Client: A glutamine on one helix of my target, a GntR family transcriptional regulator from Actinomycetes, sits among aromatic and aliphatic side chains of my 72-residue minibinder.

The target is: MCRMAGSDRPGGEAWSATGLAPIVRGRGANRTSDRIFAELEAAICDLRLEPGRLLSETELAGRLGVSRTPLREAIGRLVDVGLVDVTPQVGTRVAMIRASAVEEARFIREALEIAAYRDAAALPHRDVGRMRGLVQLQESAARTRDLEAFFAADEAMHEQVYVLGGHFGAWQAVRRIKPQLDRVRRLGLTDAGLLDTLIAEHAGIVDGLESGDTEAGVAHLRTHCRRVLTTLPALRVSHEHYFTGT

The starting binder is: DDFFRFFDDFFDALNDLFFDLFLDLFYLLYKFAKDSGMDPDEQNDLLDDFLDLFRRFRDFFRRRRRELWDRR

Predicted complex (target, then binder):
Amino acid sequence: MCRMAGSDRPGGEAWSATGLAPIVRGRGANRTSDRIFAELEAAICDLRLEPGRLLSETELAGRLGVSRTPLREAIGRLVDVGLVDVTPQVGTRVAMIRASAVEEARFIREALEIAAYRDAAALPHRDVGRMRGLVQLQESAARTRDLEAFFAADEAMHEQVYVLGGHFGAWQAVRRIKPQLDRVRRLGLTDAGLLDTLIAEHAGIVDGLESGDTEAGVAHLRTHCRRVLTTLPALRVSHEHYFTGT
Amino acid sequence: DDFFRFFDDFFDALNDLFFDLFLDLFYLLYKFAKDSGMDPDEQNDLLDDFLDLFRRFRDFFRRRRRELWDRR
């Protein structure tokens, strides 16, 4: 078995430390290129493959256990959704973070989630028990410094807004544009003070839904959706090499 | 390769099932701790231990999946 080359980027980890899972060749409904796309998308969005990282097709094909053809298909789809840049004769790189793309994703998410929240709050039977449990999981994840669990609980909690509002299709639409937003969100989670702020905002969102005080809940949700923009300036300084443009 | 495809599909399904099951169990444990009159520090310790247990199981399965692949 060929050993993959280690990372030569500042602060980067070896390929084995990226956590990329090998891909078994798929067929039928689970084509190999679909599995490659999903694995690379996840790794880009959770920063296992950092912005600006050079992607060697030879190294990736070896690491994932796939041929180049389905890999090129998956990379093409990643280019189409803006997670990978291909520069002719220079190479393929994980796309840098653009603040304007983060703002657009934030705008779309805020608009759809507030609308779903209002519909959920208008229903006569608002069972927020699962959302309360997810807020408590965020508390536990913050105490134990389990950022993966924190992010997953955060995602599940926001999904519940759409489920309770009867708008799961809108959640699916938001998820397609969230990768631009999610990398910035993950960078911010290393700040323990931010974790406490996010948990308090989530609790207010759930309180408003439970009590039927829709406008108080919407105010919390609006502030929460915009939180990523308040952290962005500091992240542009501390992680300057991940960002490009305006 | 059919054999490894079966195990890969199995681990994908198992991972999804474990997270959903974990969320349900975590919620039930939270309700139990709250309803039992347990003080907040005891509640937190119990929930934190359960999250740590889940993390260790998740890491174990991720490692086993990698090991099975490396034996191809």

Consultant: That is target Q136, touched by binder F26, Y30 and L47. The binder's two helices lie across the target stretch from G129 to A152 and also reach a second patch around target V24 and R35. Every structure and outcome here is computed, not measured in an assay.

Client: What does the replacement Y27I do, in binder helix 1?

Consultant: It scores level with the start. The tyrosine rests against target G129, whereas isoleucine meets target R130 and G133, apparently an even exchange. The starting design remains the current lead.

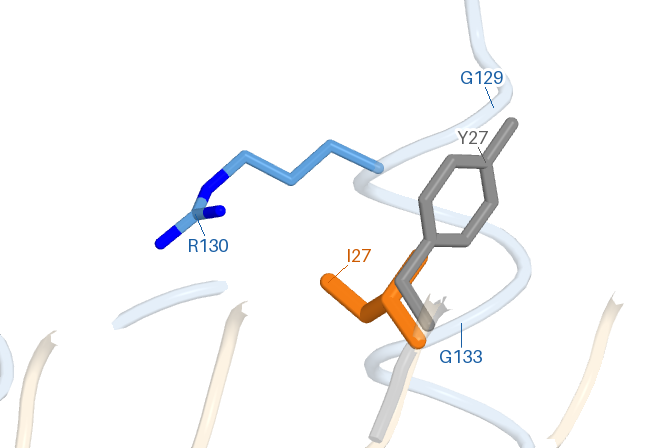
Y27I beside target G129, R130 and G133, with the old side chain gray, the new one orange and target residues blue. These views use one predicted model apiece and draw its polar contacts as dashes; the discussion ignores those that don't recur across predictions.

Client: And F19L+L51I+R58Y, spanning both helices?

Consultant: The predicted effect is strongly negative. In the current lead, F19 touches target A152, L51 nestles among target L137, S140, A141 and A149, and R58 pairs with target E148. The variant cannot be placed reliably, so its contacts offer no explanation.

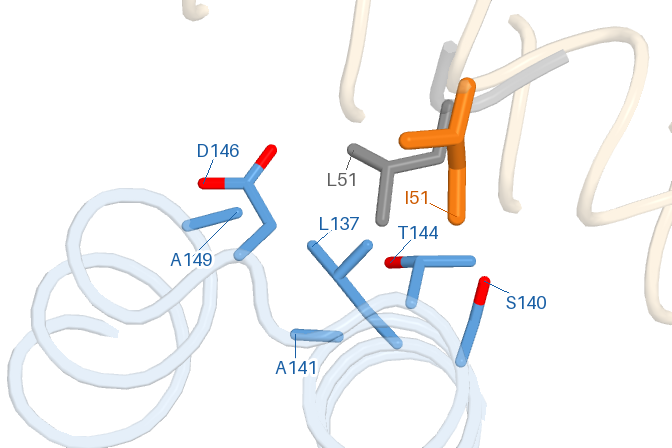
L51I laid onto the earlier pose, near target L137, S140, A141 and A149.

Client: What about R58Y alone?

Consultant: It is expected to reduce affinity sharply. The salt bridge from helix 2 to target E148 disappears, tyrosine finds no lasting partner, and the binder shifts. This acidic spot probably needs a positive charge opposite it.

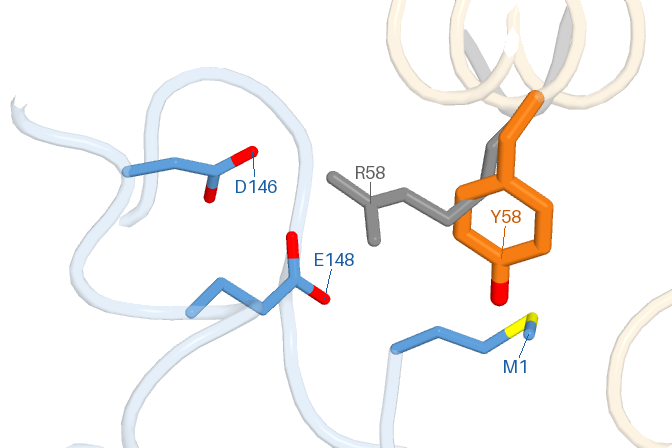
R58Y with target D146 and E148.

Client: How does L51N+R62E fare, both in helix 2?

Consultant: It scores far below the current lead. Asparagine trades leucine's packing for a hydrogen bond to target T144. Glutamate gives up the salt bridge to target E148, and binder R58 switches from E148 to target D146 as the pose moves. Lost nonpolar contact and reversed charge are both plausible causes.

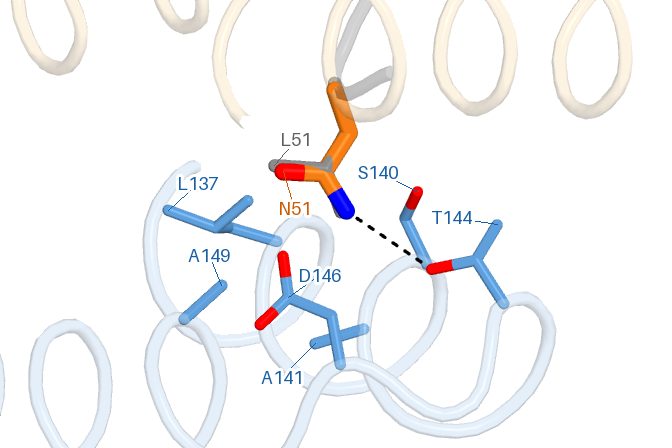
L51N among target L137, S140, A141, T144 and A149.

Client: What happens with Y30F+W69M?

Consultant: The pair is predicted to weaken binding. Binder position 30 still touches target Q136. Near the end of helix 2, tryptophan spans target P22, V24 and G65, while the slimmer methionine reaches only V24. That may matter, but so may the missing tyrosine hydroxyl.

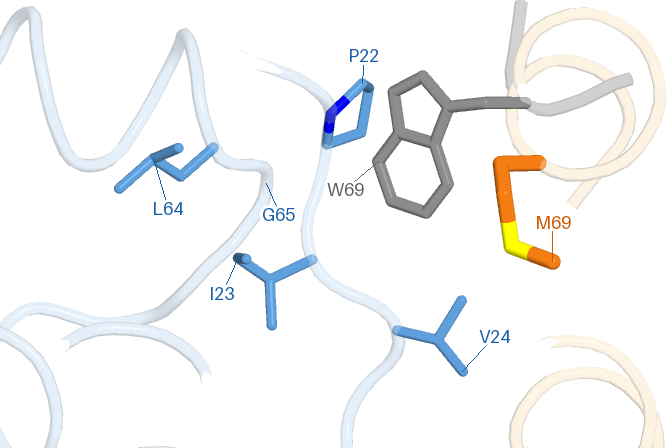
W69M near target P22, V24 and G65.

Client: And D8F, early in helix 1?

Consultant: This is expected to enhance affinity, and it joins the current lead. Aspartate's salt bridge to target R35 goes, while contact with target V24 stays. A nonpolar ring presumably suits that valine better than a carboxylate does. Elsewhere, binder R65 gains a hydrogen bond to the backbone of target P22.

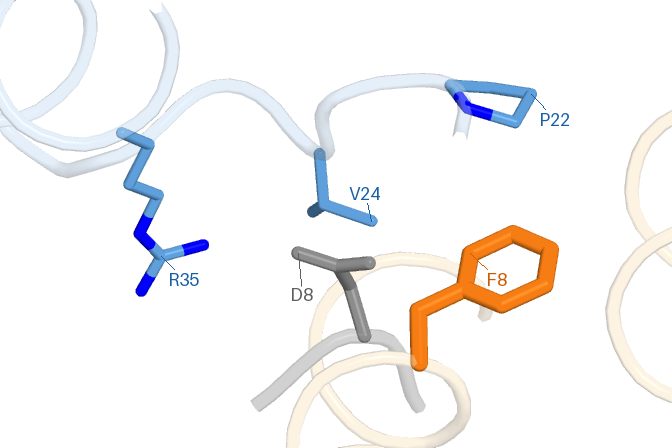
D8F with target P22, V24 and R35.

Client: With F8 in place, what does F19W+Y27I do?

Consultant: The predicted effect is positive, so both are carried forward. The larger tryptophan extends from target A152 to E148 and A149. Isoleucine touches target R130, G133 and L134, where tyrosine meets G129 and G133. The pose adjusts, and binder N44 hydrogen-bonds to target Q136. Y27I alone is neutral on the starting design, which hints at tryptophan, but the background differs here.

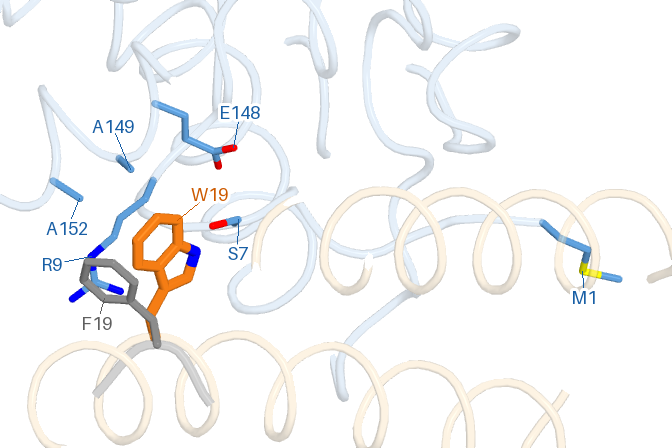
F19W beside target E148, A149 and A152.

Client: What about Y30F by itself?

Consultant: It scores below the current lead. Either ring lies against target R132, G133 and Q136, so the local contacts don't explain it. The binder does shift, drawing W19 away from target E148 and A149 and I27 away from target L134, which may be the cost.

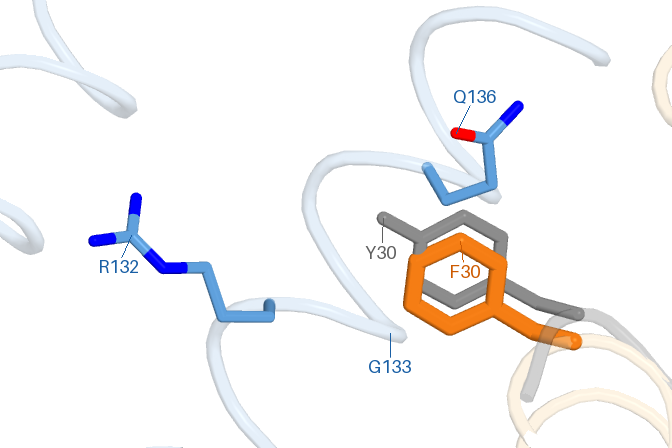
Y30F against target R132, G133 and Q136.

Client: And the trial with F8H+Y30E?

Consultant: Its predicted effect is negative. Histidine keeps target V24 and adds a hydrogen bond to the backbone of target P22. Glutamate retains only target Q136, and binder W19 and I27 again lose some packing. Position 30 may need a ring's breadth, though this trial doesn't isolate it.

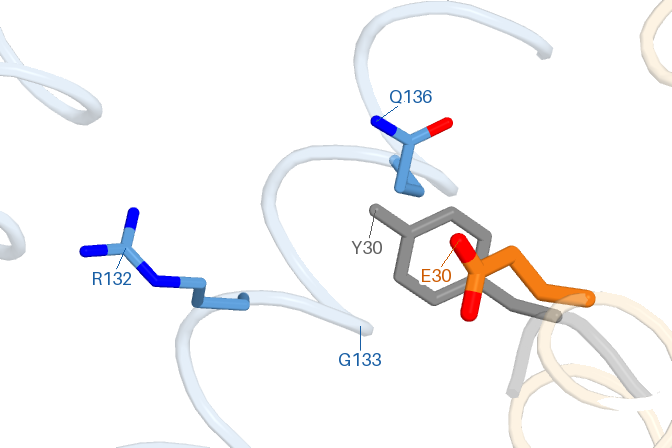
Y30E with target R132, G133 and Q136.

Client: What does F26Y do, in helix 1?

Consultant: Predicted affinity is essentially unchanged, so the current lead keeps F26. Tyrosine preserves the packing against target Q136, L137 and S140 and adds hydrogen bonds to S140 and the Q136 backbone. Those bonds may only repay the cost of taking the hydroxyl out of water.

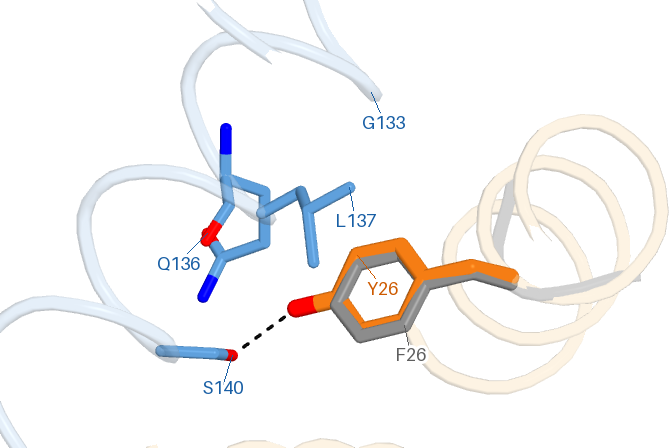
F26Y beside target Q136, L137 and S140.

Client: How about F8L+D12Y+F26T?

Consultant: That set is predicted to weaken binding greatly. Leucine only grazes target V24, and position 12 has no stable partner before or after. Threonine keeps target L137 but loses Q136 and S140, while binder N44 and L47 also let go of Q136. Removing the ring at 26 plausibly hollows out this patch, although the other replacements may contribute.

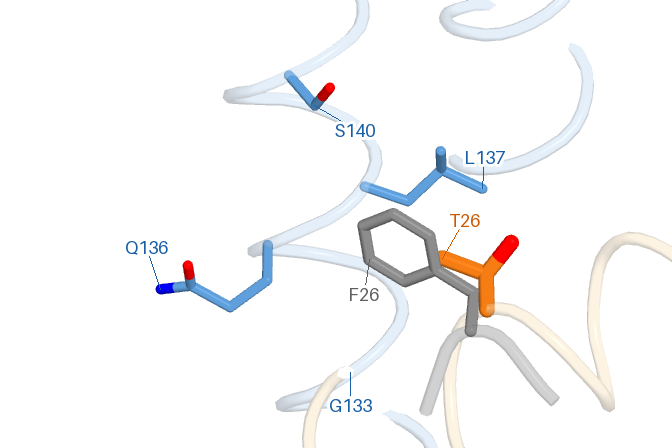
F26T near target Q136, L137 and S140.

Client: And D9F?

Consultant: It scores about the same as the current lead and isn't kept. A salt bridge to target R35 becomes packing against target V24 and R35, and the shifted pose loses the bond from binder N44 to target Q136. Gains and losses seem to cancel.

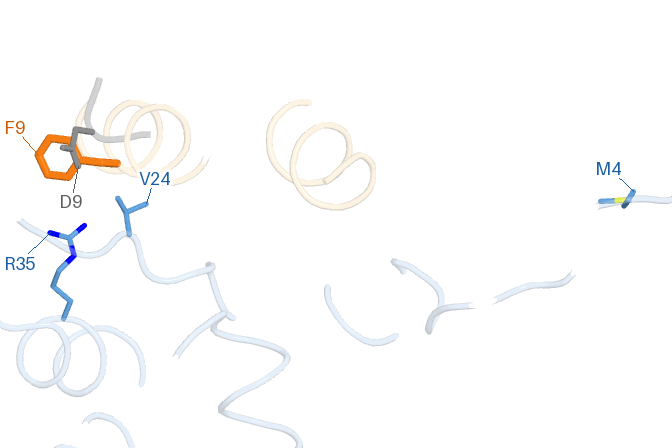
D9F with target V24 and R35.

Client: What about R55H, in helix 2?

Consultant: It is expected to reduce affinity. Both side chains merely brush target D146, so direct contact explains little. The binder moves, separating W19 from target E148 and A149, and L51 from target D146. Arginine's charge may help position the helix beside these acidic residues, as a mostly neutral histidine would not.

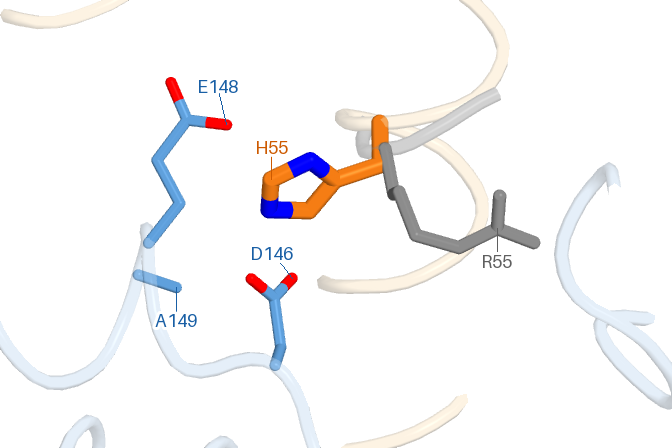
R55H near target D146, E148 and A149.

Client: How does R5Y+F8M+F26L compare?

Consultant: It scores far below the current lead. Positions 5 and 8 still touch target V24, and tyrosine removes a positive charge close to target R27. Leucine at 26, however, reaches only target L137, and binder N44 and L47 lose target Q136. The resemblance to the threonine variant suggests that 26 needs a ring, though neither trial changes it alone.

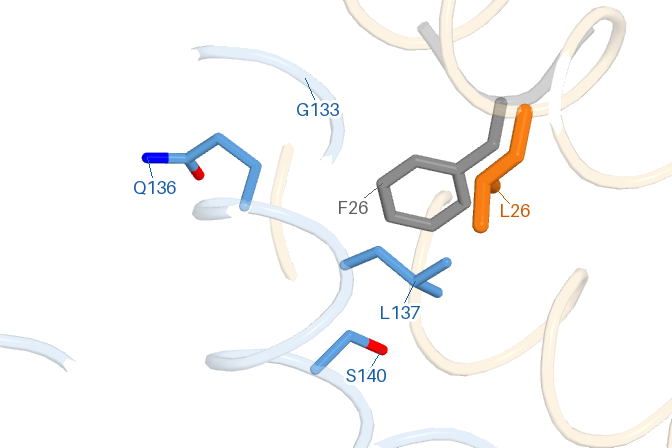
F26L beside target Q136, L137 and S140.

Client: And D12R+F26Y+Y30F?

Consultant: Together they are predicted to strengthen binding, and all three enter the current lead. Arginine just reaches target A38, where aspartate has no steady partner. Y26 adds its hydrogen bonds to target Q136 and S140, and F30 keeps target R132, G133 and Q136. The pose shifts, bringing binder D1 and F4 onto target T32, with D1 also bonding to the backbone of target S67. That new footing may explain the gain. Alone, F26Y is neutral and Y30F unfavorable, and D12R isn't isolated, so the credit belongs to the combination.

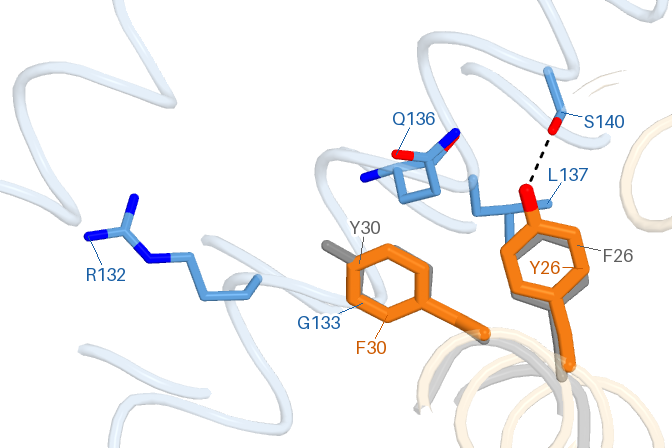
F26Y+Y30F with target R132, G133, Q136, L137 and S140.

Client: From there, what does D1M+F8Y+D48V do?

Consultant: The predicted effect is large and negative. Methionine loses D1's hold on target T32, V66 and S67, and tyrosine loses F8's contacts, now target R35 and E39. Binder F4 also slips off target T32, R35 and I36. In helix 2, valine touches target S140, R143 and T144 but cannot reproduce aspartate's hydrogen bond to S140 or salt bridge to R143. Either patch could account for the drop.

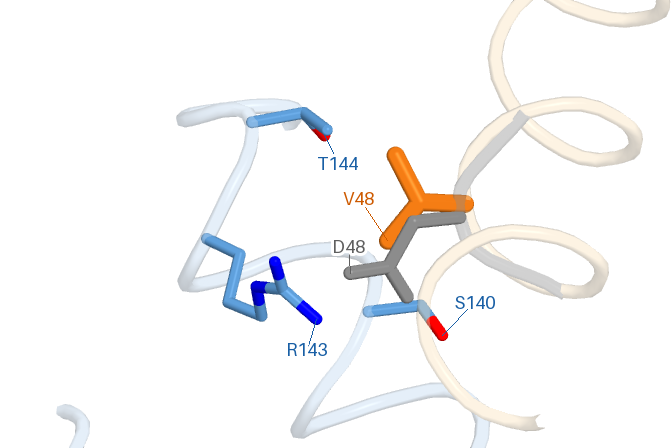
D48V near target S140, R143 and T144, with the old binder laid onto the new pose.

Client: What about R5Q?

Consultant: No real change in affinity is predicted, and R5 stays. Arginine touches target T32 and R35, close to the latter's like charge. Glutamine avoids that, touching target R31 and hydrogen-bonding to T32, yet gains nothing overall. The position appears tolerant.

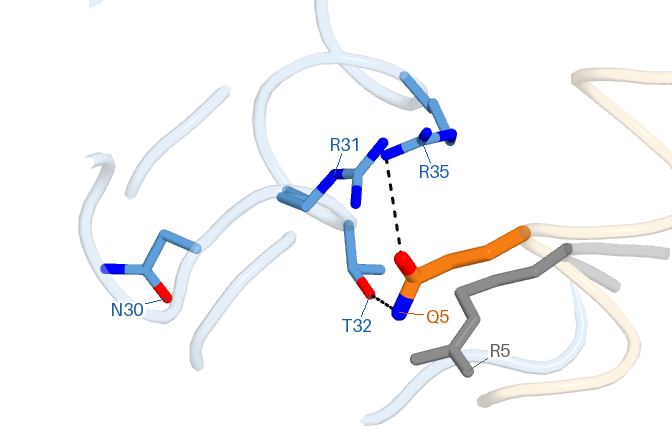
R5Q with target R31, T32 and R35.

Client: And F4Y+F30H+R72K?

Consultant: It scores below the current lead. F4 sits among target T32, R35, I36, L64 and V66, whereas tyrosine makes no lasting contact, perhaps because its hydroxyl suits that largely nonpolar pocket poorly. Histidine at 30 keeps only target Q136, and the terminal lysine loses arginine's hydrogen bond to the backbone of target G62. Their shares can't be separated.

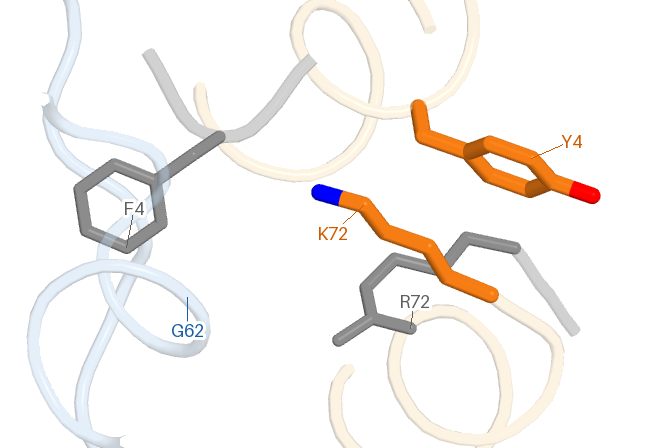
F4Y+R72K with target G62, the old binder laid onto the new pose.

Client: Which design is best overall?

Consultant: The one carrying D8F+D12R+F19W+F26Y+Y27I+Y30F. It scores far above the start, and its interface is predicted with confidence.

Its sequence is: DDFFRFFFDFFRALNDLFWDLFLDLYILLFKFAKDSGMDPDEQNDLLDDFLDLFRRFRDFFRRRRRELWDRR

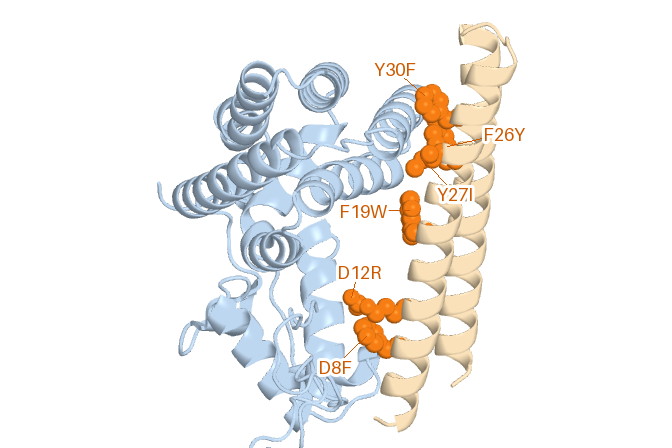
The whole final complex, with the target pale blue, the binder pale orange and side chains that differ from the start as orange spheres.

Client: So what does this target want from a binder?

Consultant: The predictions favor broad nonpolar cover around target G133, Q136 and L137: aromatic rings at binder 26 and 30, alongside F22, I27, L47 and L51, with tryptophan at 19 reaching target A149 and A152.

Around that core they favor complementary charges. Binder R58 and R62 face target E148, with binder R55 nearby, while binder D48 faces target R143 and binder D24 faces target R130. Of these, R58 and R55 have support from single replacements.

At the second patch, the favored design has phenylalanines at binder 4 and 8 against the target helix bearing R35, with binder D1, W69 and R72 holding the target stretch from G62 to S67.

The predictions argue against removing positive charge near target D146 and E148. Less certainly, because those replacements come in groups, they disfavor smaller side chains at binder 26 or 69, polar ones at 30 or 51, and disturbing D1, F4 or D48. An extra hydrogen bond alone need not raise predicted affinity, and each replacement is best judged together with its neighbors and the resulting pose.